Refining a nanobody against a DUF1653 domain-containing protein

A methionine on a strand near the end of the target chain lay at the heart of this site, where side chains from all three of the nanobody's binding loops met it. The target was a DUF1653 domain-containing protein, possibly just one domain of it.

Target sequence: MSLEIGRYRHYKGNEYEVIGVAKHSEDETELVVYRPLYGERALWVRPLSMFIETVKVNGETIPRFMYIG

Starting nanobody: QLQLVESGGGLVQAGGSMRLSCAASGTISEYFMGWHRQAPGKQRELVAKIFSDWTDYDDSVKGRFTISRDNTKNTVYLQMNSLKVEDTAVYYCAARSATRARFDYWGQGTQVTVSS

Predicted starting complex, target first:
């Protein structure tokens, strides 16, 4: 599964850069490698399924992260 | 399968205003929505885009065009002010999913003609 590399907006407004998708070496689950475009810009990982899921906000279903470029 | 239908186009004099509407067949809250335009002999270009309350515009329309949406009506709008002859084009509403770069859903377009 490929995920667009580049800039994403979180539904709460902060922006992140997705570096790529890695495999966890112990169980081969996929992890999104990304960093905030604010603050220290440290690298973070999140399971791919949680990165691409939707959330409910005020009764509306919206993406947790939206690719913006 | 999301269906998109544009309306509101027509003839307008330079300096005038026009509002386009894009009615969707279903819920649009999960989609990145955009307005594209294609002038005769030119490539289709994205001029305005909206997701939730985030908007962005091509430099050629900044300050003149405003994109907005009404999720309760599944409708996206493009308010076009201070129109110029070079804004003449077929305007298309489009949608893409959150994790894709490509717009997969397109309307049939509405003609906007700006004349002196």
């Amino acid at each position: 599964m490929s995920l667009e590399i580049g800039r994403y907006r979180h539904y709460k407004g902060n922006e992140y850069e997705v570096i790529g998708v890695a495999k966890h070496s112990e169980d081969e689950t996929e992890l999104v490698v990304y960093r905030p475009l604010y603050g220290e810009r440290a690298l973070w990982v999140r399971p791919l399924s949680m990165f691409i899921e939707t959330v409910k906000v005020n009764g509306e279903t919206i993406p947790r992260f939206m690719y913006i470029g | 399968q999301l269906q998109l239908v544009e309306s509101g186009g027509g003839l307008v004099q330079a300096g005038g205003s026009m509002r386009l509407s894009c009615a969707a067949s279903g819920t649009i809250s999960e989609y990145f929505m955009g307005w594209h335009r294609q002038a005769p002999g030119k490539q289709r270009e994205l001029v305005a885009k909206i997701f939730s309350d985030w908007t962005d515009y091509d430099d050629s329309v900044k300050g003149r065009f405003t994109i907005s949406r009404d999720n309760t009506k599944n409708t996206v709008y493009l308010q076009m002010n201070s129109l110029k002859v070079e804004d003449t084009a077929v305007y298309y509403c489009a949608a893409r999913s959150a994790t894709r770069a490509r717009f997969d859903y397109w309307g049939q377009g509405t003609q906007v003609t700006v004349s002196s």

All structures and effects on binding were computed with a model, not measured. Residues are numbered sequentially along each chain, without an antibody numbering scheme. Each round made one or two replacements in the working design, meaning the best nanobody up to that point.

1. Tryptophan in place of Phe51 in CDR2, with tyrosine in place of Ala98 in CDR3, left predicted affinity about the same. Both original residues lay against the target's Pro63 and Met66. Their successors kept those contacts, with Trp51 also reaching target Arg9 and Tyr11, and Tyr98 touching target Ile52 and hydrogen bonding to its backbone. The extra contacts brought no net benefit, so the starting design was retained.

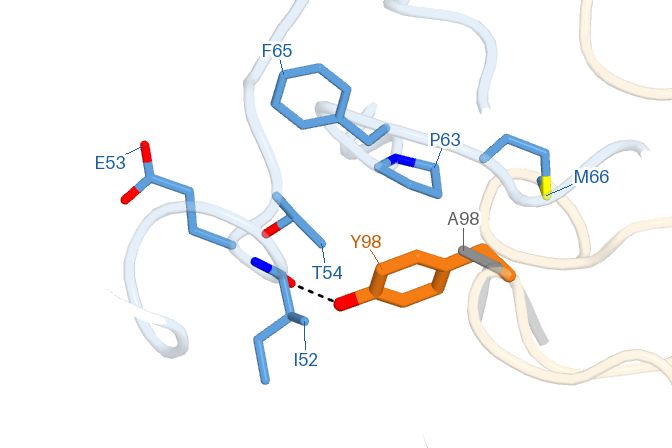
Tyrosine (orange) in place of Ala98 (gray), with target residues including Ile52, Pro63 and Met66 in blue. These views use one predicted model apiece and draw its polar contacts as dashes; the description keeps to bonds found in a majority of the models.

2. With tyrosine in place of Trp54 in CDR2, the modelled interface was about as good as before. Either ring rested on the target's Arg9 and Ile68, suggesting that the smaller aromatic could do the same job. The replacement was not kept.

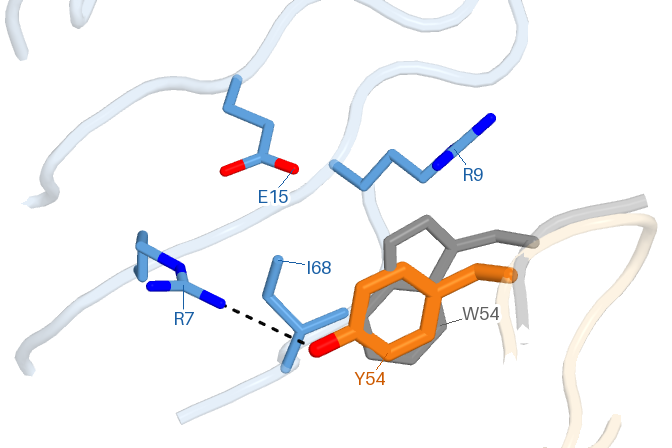
Tyrosine in place of Trp54, with target Arg7, Arg9, Glu15 and Ile68.

3. Arginine in place of Thr99 in CDR3 was expected to reduce affinity and was dropped. Threonine had nestled against the target's Leu3 and Ile52, whereas the arginine could not be placed reliably. A long, charged side chain probably suited this hydrophobic patch poorly.

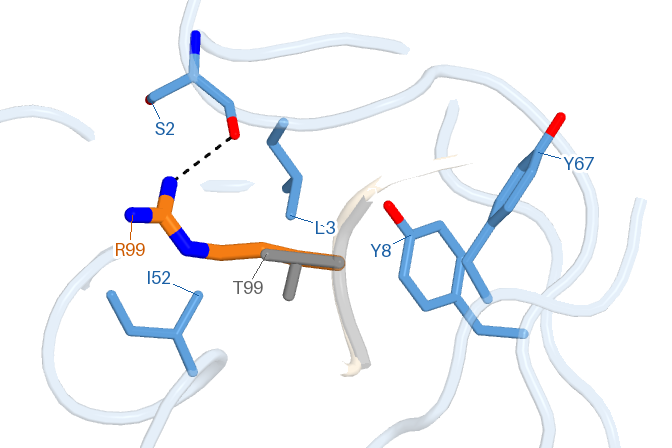
Arginine in place of Thr99, near target Leu3, Tyr8, Ile52 and Tyr67.

4. Valine in place of Ser29 in CDR1 and asparagine in place of Ala101 in CDR3 made the modelled interface deteriorate. Serine had touched target Glu60 and hydrogen bonded to the backbone of target Thr61, while alanine had lain against target Glu4 and Tyr67. Losing the serine hydroxyl may have mattered, but the new geometry was uncertain and either replacement could have been responsible. Both were discarded.

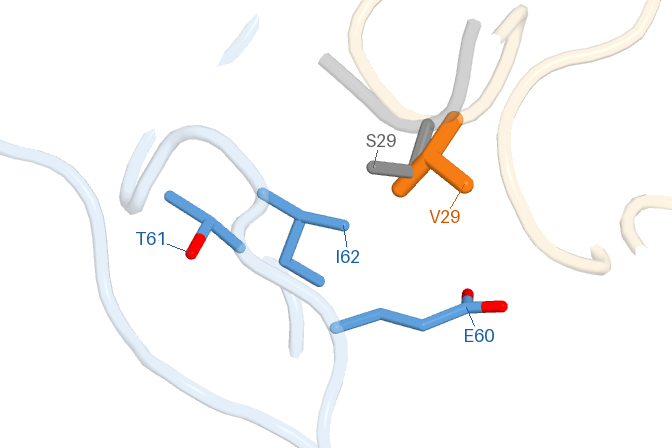
Valine in place of Ser29, beside target Glu60, Thr61 and Ile62.

5. Tyrosine in place of Glu30 and isoleucine in place of Tyr31, both in CDR1, were expected to lower affinity. Glu30 had leaned on the target's Thr54 and Thr61, and Tyr31 had only grazed its Met66. No dependable arrangement emerged to explain the decline, and the working design stood.

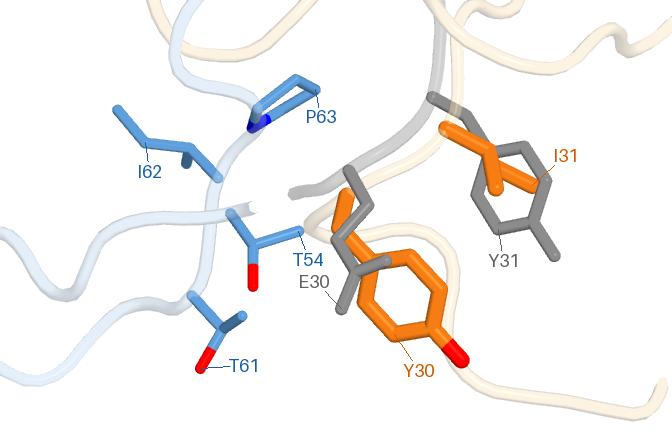
Tyrosine in place of Glu30 and isoleucine in place of Tyr31, with target Thr54, Thr61, Ile62 and Pro63.

6. With tryptophan in place of Phe51 as the only replacement, the modelled interface improved. Phenylalanine had covered target Pro63 and Met66, and the broader indole extended that coverage to Arg9, His10 and Tyr11. The binder's Thr99 gained a backbone hydrogen bond with target Glu4, although binder Asp53 lost its salt bridge to target Arg9. Wider packing plausibly outweighed that loss, and the result implied that Tyr98 had cancelled the benefit in round 1. Trp51 entered the working design.

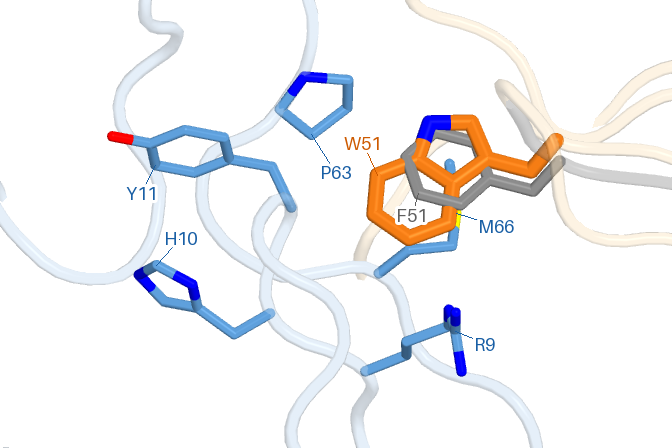
Tryptophan in place of Phe51, among target Arg9, His10, Tyr11, Pro63 and Met66.

7. Tyrosine in place of Trp54, paired with proline in place of Ala101, was expected to reduce affinity. Tyrosine still met target Arg9 and Ile68, and proline still met target Glu4 and Tyr67, but the backbone bond between binder Thr99 and target Glu4 disappeared. Proline restricts backbone shape and may have disturbed CDR3. The pair was set aside.

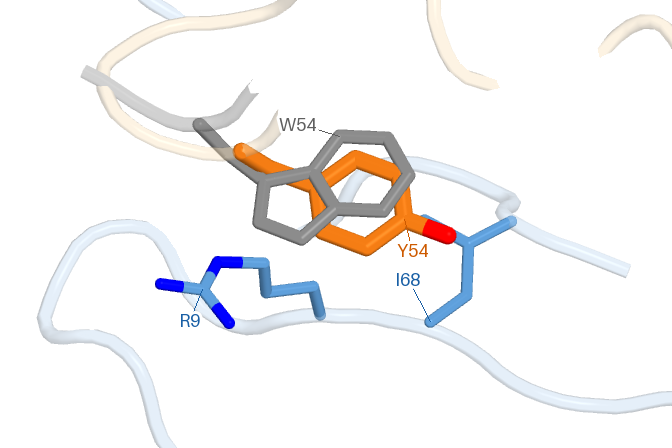
Tyrosine in place of Trp54, beside target Arg9 and Ile68.

8. Tyrosine in place of Trp54, now tried singly in the Trp51 design, made little difference to expected affinity. The ring kept the same partners. Elsewhere, binder Asp53 regained its salt bridge to target Arg9 and binder Phe32 reached target Ile68, while binder Arg69 lost a salt bridge to target Glu60. Tyrosine was not adopted, but its neutrality pointed to proline as the liability in round 7.

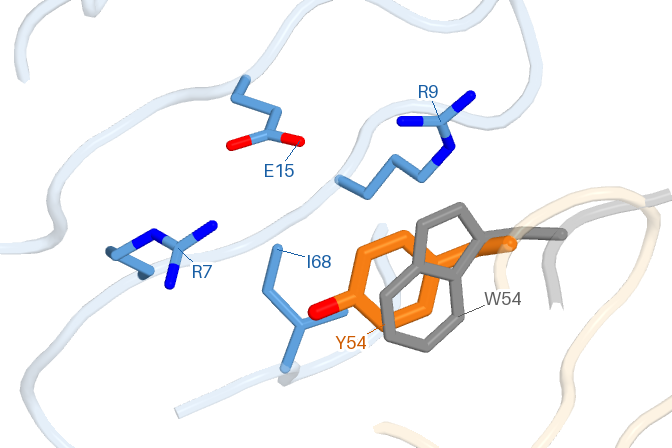
Tyrosine in place of Trp54, shown with target Arg7, Arg9, Glu15 and Ile68.

9. Proline in place of Ala101, on its own, caused the modelled interface to deteriorate. Alanine had fitted against target Glu4 and Tyr67, but the proline's position was unresolved. Proline lacks an amide hydrogen and stiffens the chain, either of which might have hindered this loop. Alanine stayed.

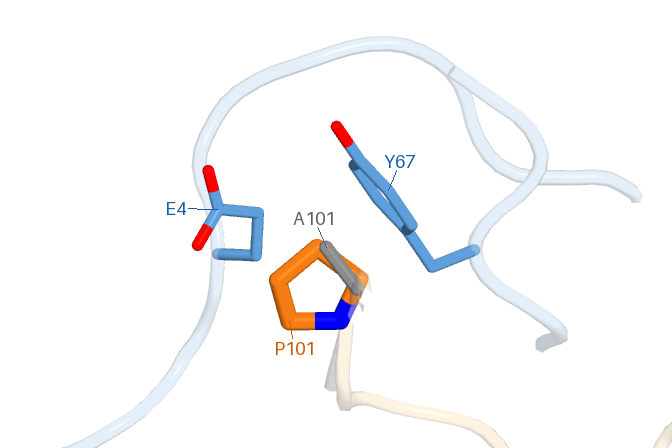
Proline in place of Ala101, with target Glu4 and Tyr67.

10. Arginine in place of Trp51 and tyrosine in place of Ala101 were expected to reduce affinity sharply. Neither new residue could be located with confidence. Arginine would have traded a broad ring for a positive charge near target Arg9, and tyrosine might have crowded target Glu4 and Tyr67. These possible causes could not be separated, and neither replacement was kept.

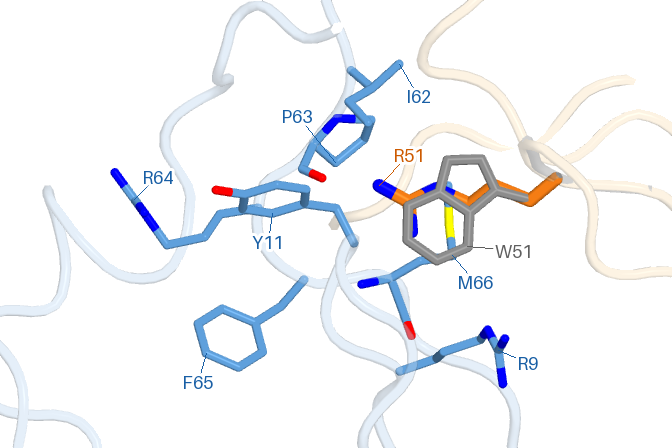
Arginine in place of Trp51, overlaid on the earlier design's pose, with target Arg9, Tyr11, Pro63 and Met66.

11. With aspartate in place of Glu30 and phenylalanine in place of Trp51, the modelled interface deteriorated markedly. The variant gave no trustworthy contacts. Undoing round 6 presumably sacrificed the indole's wider packing, and the shorter acid may also have struggled to reach target Thr54 and Thr61, though it was never tested alone. The working design was unchanged.

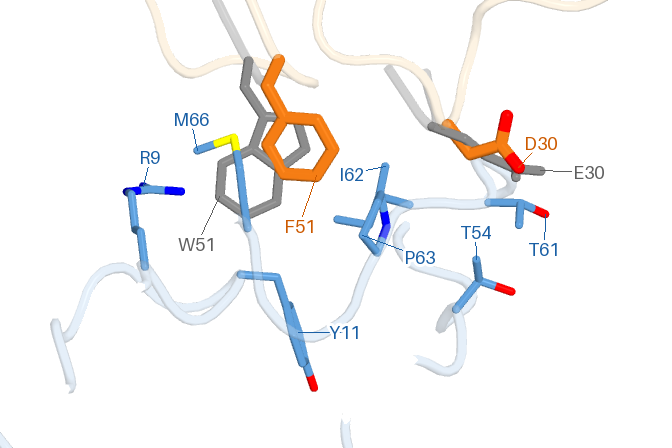
Phenylalanine in place of Trp51 and aspartate in place of Glu30, with target Arg9, Tyr11, Thr54, Thr61, Pro63 and Met66.

12. Tyrosine in place of Glu30 left expected affinity roughly level. The ring kept contact with target Thr54 and exchanged target Thr61 for Pro63, while binder Arg69 lost its salt bridge to target Glu60. Position 30 apparently did not require a negative charge, which cast suspicion on Ile31, or on the combination, in round 5. Glutamate remained.

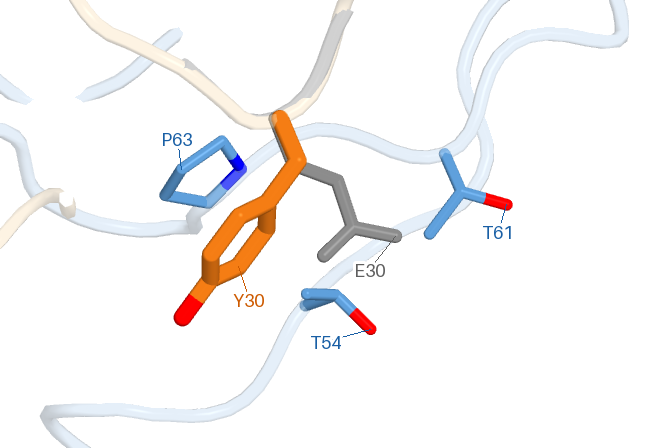
Tyrosine in place of Glu30, near target Thr54, Thr61 and Pro63.

13. Leucine in place of Phe32 in CDR1 was expected to enhance affinity greatly. Both side chains pressed against target Met66, but with leucine present, the binder's Lys49 gained a hydrogen bond to the backbone of target Ile68. The smaller aliphatic group may have fitted the methionine better and let its neighbours settle, although the contacts only partly explained so large a gain. Leu32 joined Trp51 in the working design.

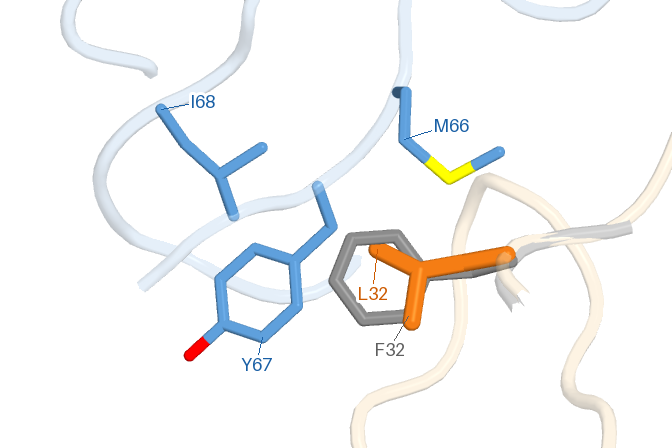
Leucine in place of Phe32, beside target Met66, Tyr67 and Ile68.

14. After phenylalanine was put in place of Tyr31 in CDR1 and arginine in place of Lys49 in CDR2, the modelled interface held about steady. Residue 31 still only brushed target Met66, and arginine reproduced lysine's hydrogen bond to the backbone of target Ile68. These conservative replacements were not carried forward.

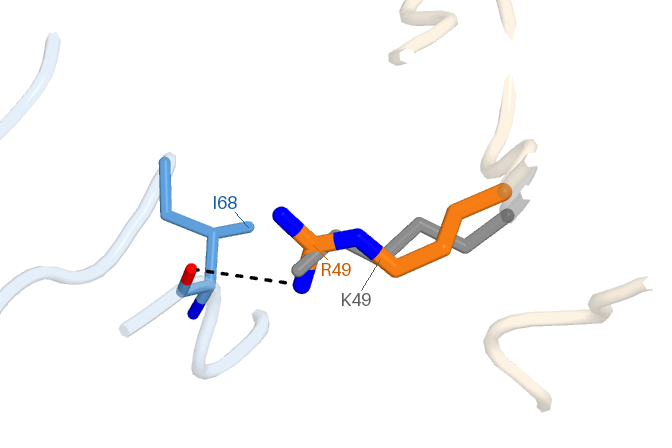
Arginine in place of Lys49, with target Ile68.

15. Arginine in place of Ala98 was expected to reduce affinity. It preserved alanine's packing on target Pro63 and Met66 and its backbone hydrogen bond with target Tyr67, and it added packing and a hydrogen bond at target Ile52. The contacts alone did not explain the loss, but confining a flexible, charged chain on a nonpolar surface may have cost more than it returned. Alanine was retained.

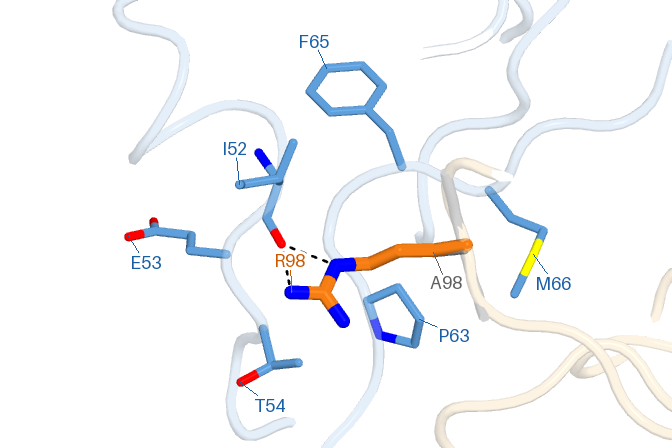
Arginine in place of Ala98, with target Ile52, Pro63, Phe65 and Met66.

16. With valine in place of Ala98, the modelled interface deteriorated severely. Alanine's well-defined contacts gave way to an uncertain placement. Valine branches right beside the backbone, so it may have obstructed the close approach needed to bond with target Tyr67, a bond that tyrosine and arginine had both preserved. It was rejected.

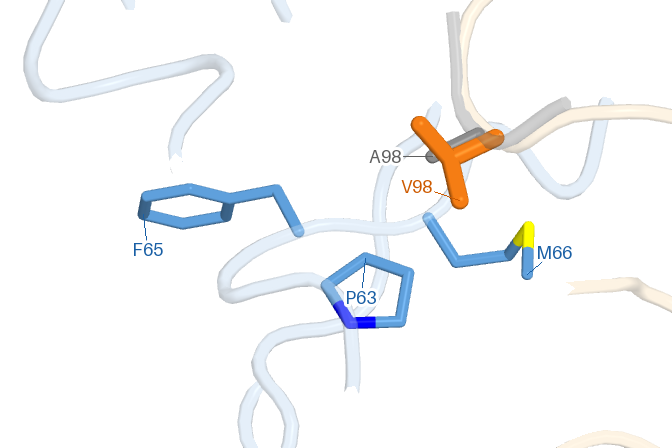
Valine in place of Ala98, near target Pro63, Phe65 and Met66.

17. Tyrosine in place of Trp54, together with alanine in place of Asp104 in CDR3, was expected to enhance affinity. Tyrosine kept the contacts with target Arg9 and Ile68, and residue 104 had no consistent target partner before or after, so the contacts offered no explanation. Tyrosine's earlier neutrality suggested an indirect effect of removing the acid, but Ala104 was never tested alone. Both passed into the working design.

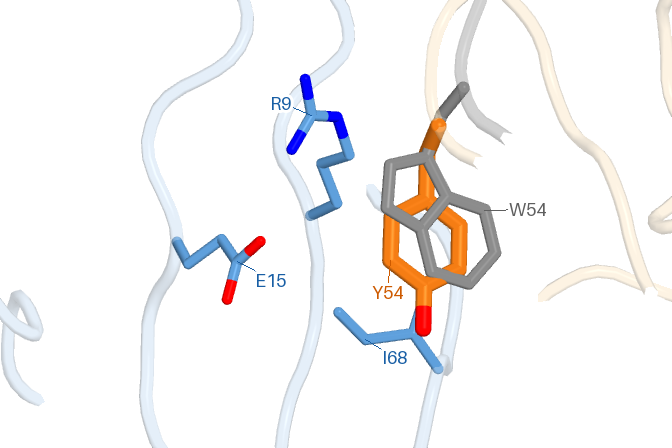
Tyrosine in place of Trp54, with target Arg9, Glu15 and Ile68.

18. Serine in place of Asp53 and phenylalanine in place of Tyr54, both in CDR2, made the modelled interface deteriorate. Serine offered no lasting contact to replace the salt bridge with target Arg9. The ring stayed on that arginine but moved from target Ile68 to Tyr11 and Gly13. Binder Lys49 lost its bond to target Ile68, and target Glu60 lost its packing with binder Ser29 while gaining a salt bridge with binder Arg69. Removing the aspartate's charge was a plausible but unisolated cause, and both replacements were dropped.

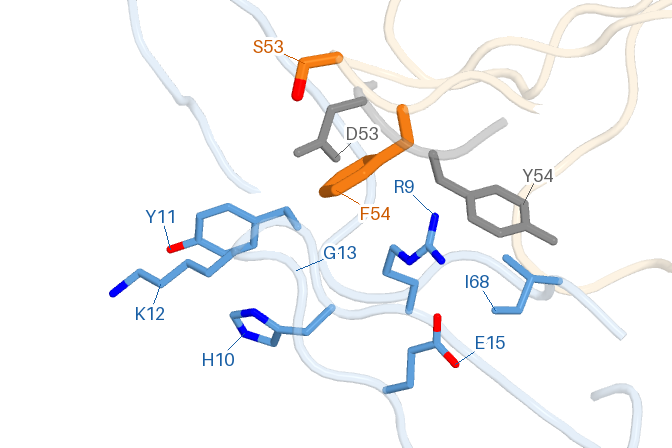
Phenylalanine in place of Tyr54 and serine in place of Asp53, with target Arg9, Tyr11, Gly13 and Ile68.

19. Arginine in place of Ser29 in CDR1 and leucine in place of Arg96 in CDR3 were expected to reduce affinity greatly. Ser29 had hydrogen bonded to the backbone of target Thr61, and Arg96 had lain along target Tyr67 and bonded to its backbone. Neither newcomer took up a reliable position. Both anchors may have been lost, since leucine's side chain cannot hydrogen bond and arginine is far bulkier than serine. Neither was adopted.

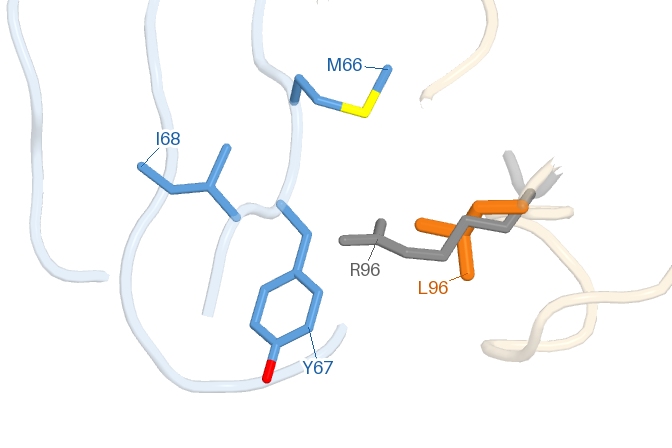
Leucine in place of Arg96, overlaid on the earlier design's pose, with target Met66, Tyr67 and Ile68.

The best design overall came from round 17. It carried leucine in place of Phe32, tryptophan in place of Phe51, tyrosine in place of Trp54 and alanine in place of Asp104. Its expected affinity was far above that of the starting nanobody, and its interface was predicted with moderate confidence.

Final nanobody: QLQLVESGGGLVQAGGSMRLSCAASGTISEYLMGWHRQAPGKQRELVAKIWSDYTDYDDSVKGRFTISRDNTKNTVYLQMNSLKVEDTAVYYCAARSATRARFAYWGQGTQVTVSS

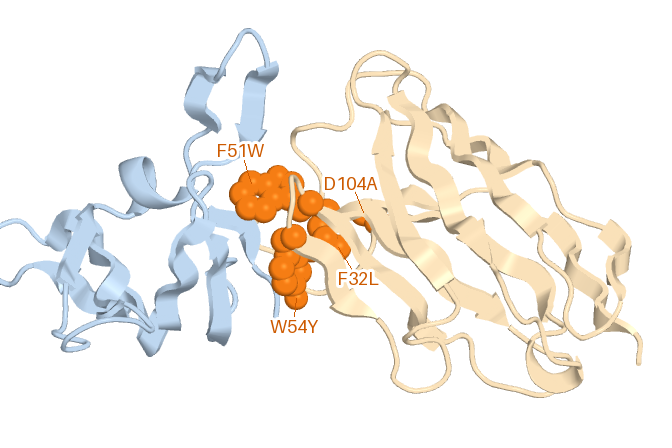
The whole final complex, with the target in pale blue, the binder in pale orange and side chains that differ from the start as orange spheres.

The predictions favored a binder that surrounded the target's Met66 with well-sized hydrophobic groups: leucine at 32, a broad tryptophan at 51 extending toward target Arg9 and Tyr11, and a small alanine at 98. Beside target Arg9, they favored aspartate at 53 with tyrosine or tryptophan at 54. Hydrogen bonds to the target's backbone came from the binder's Ser29, Lys49, Arg96, Ala98 and Thr99, while binder Asn71 held target Glu60 and binder Ala101 rested on target Glu4 and Tyr67. Tyrosine at 30 was tolerated, as was phenylalanine at 31 with arginine at 49, and alanine at 104 was favored in company with Tyr54.

The clearest choices to avoid, by these predictions, lay in CDR3: valine or arginine at 98, arginine at 99 and proline at 101. Along that stretch the model preferred the compact original residues, and larger side chains brought no advantage even when they added contacts.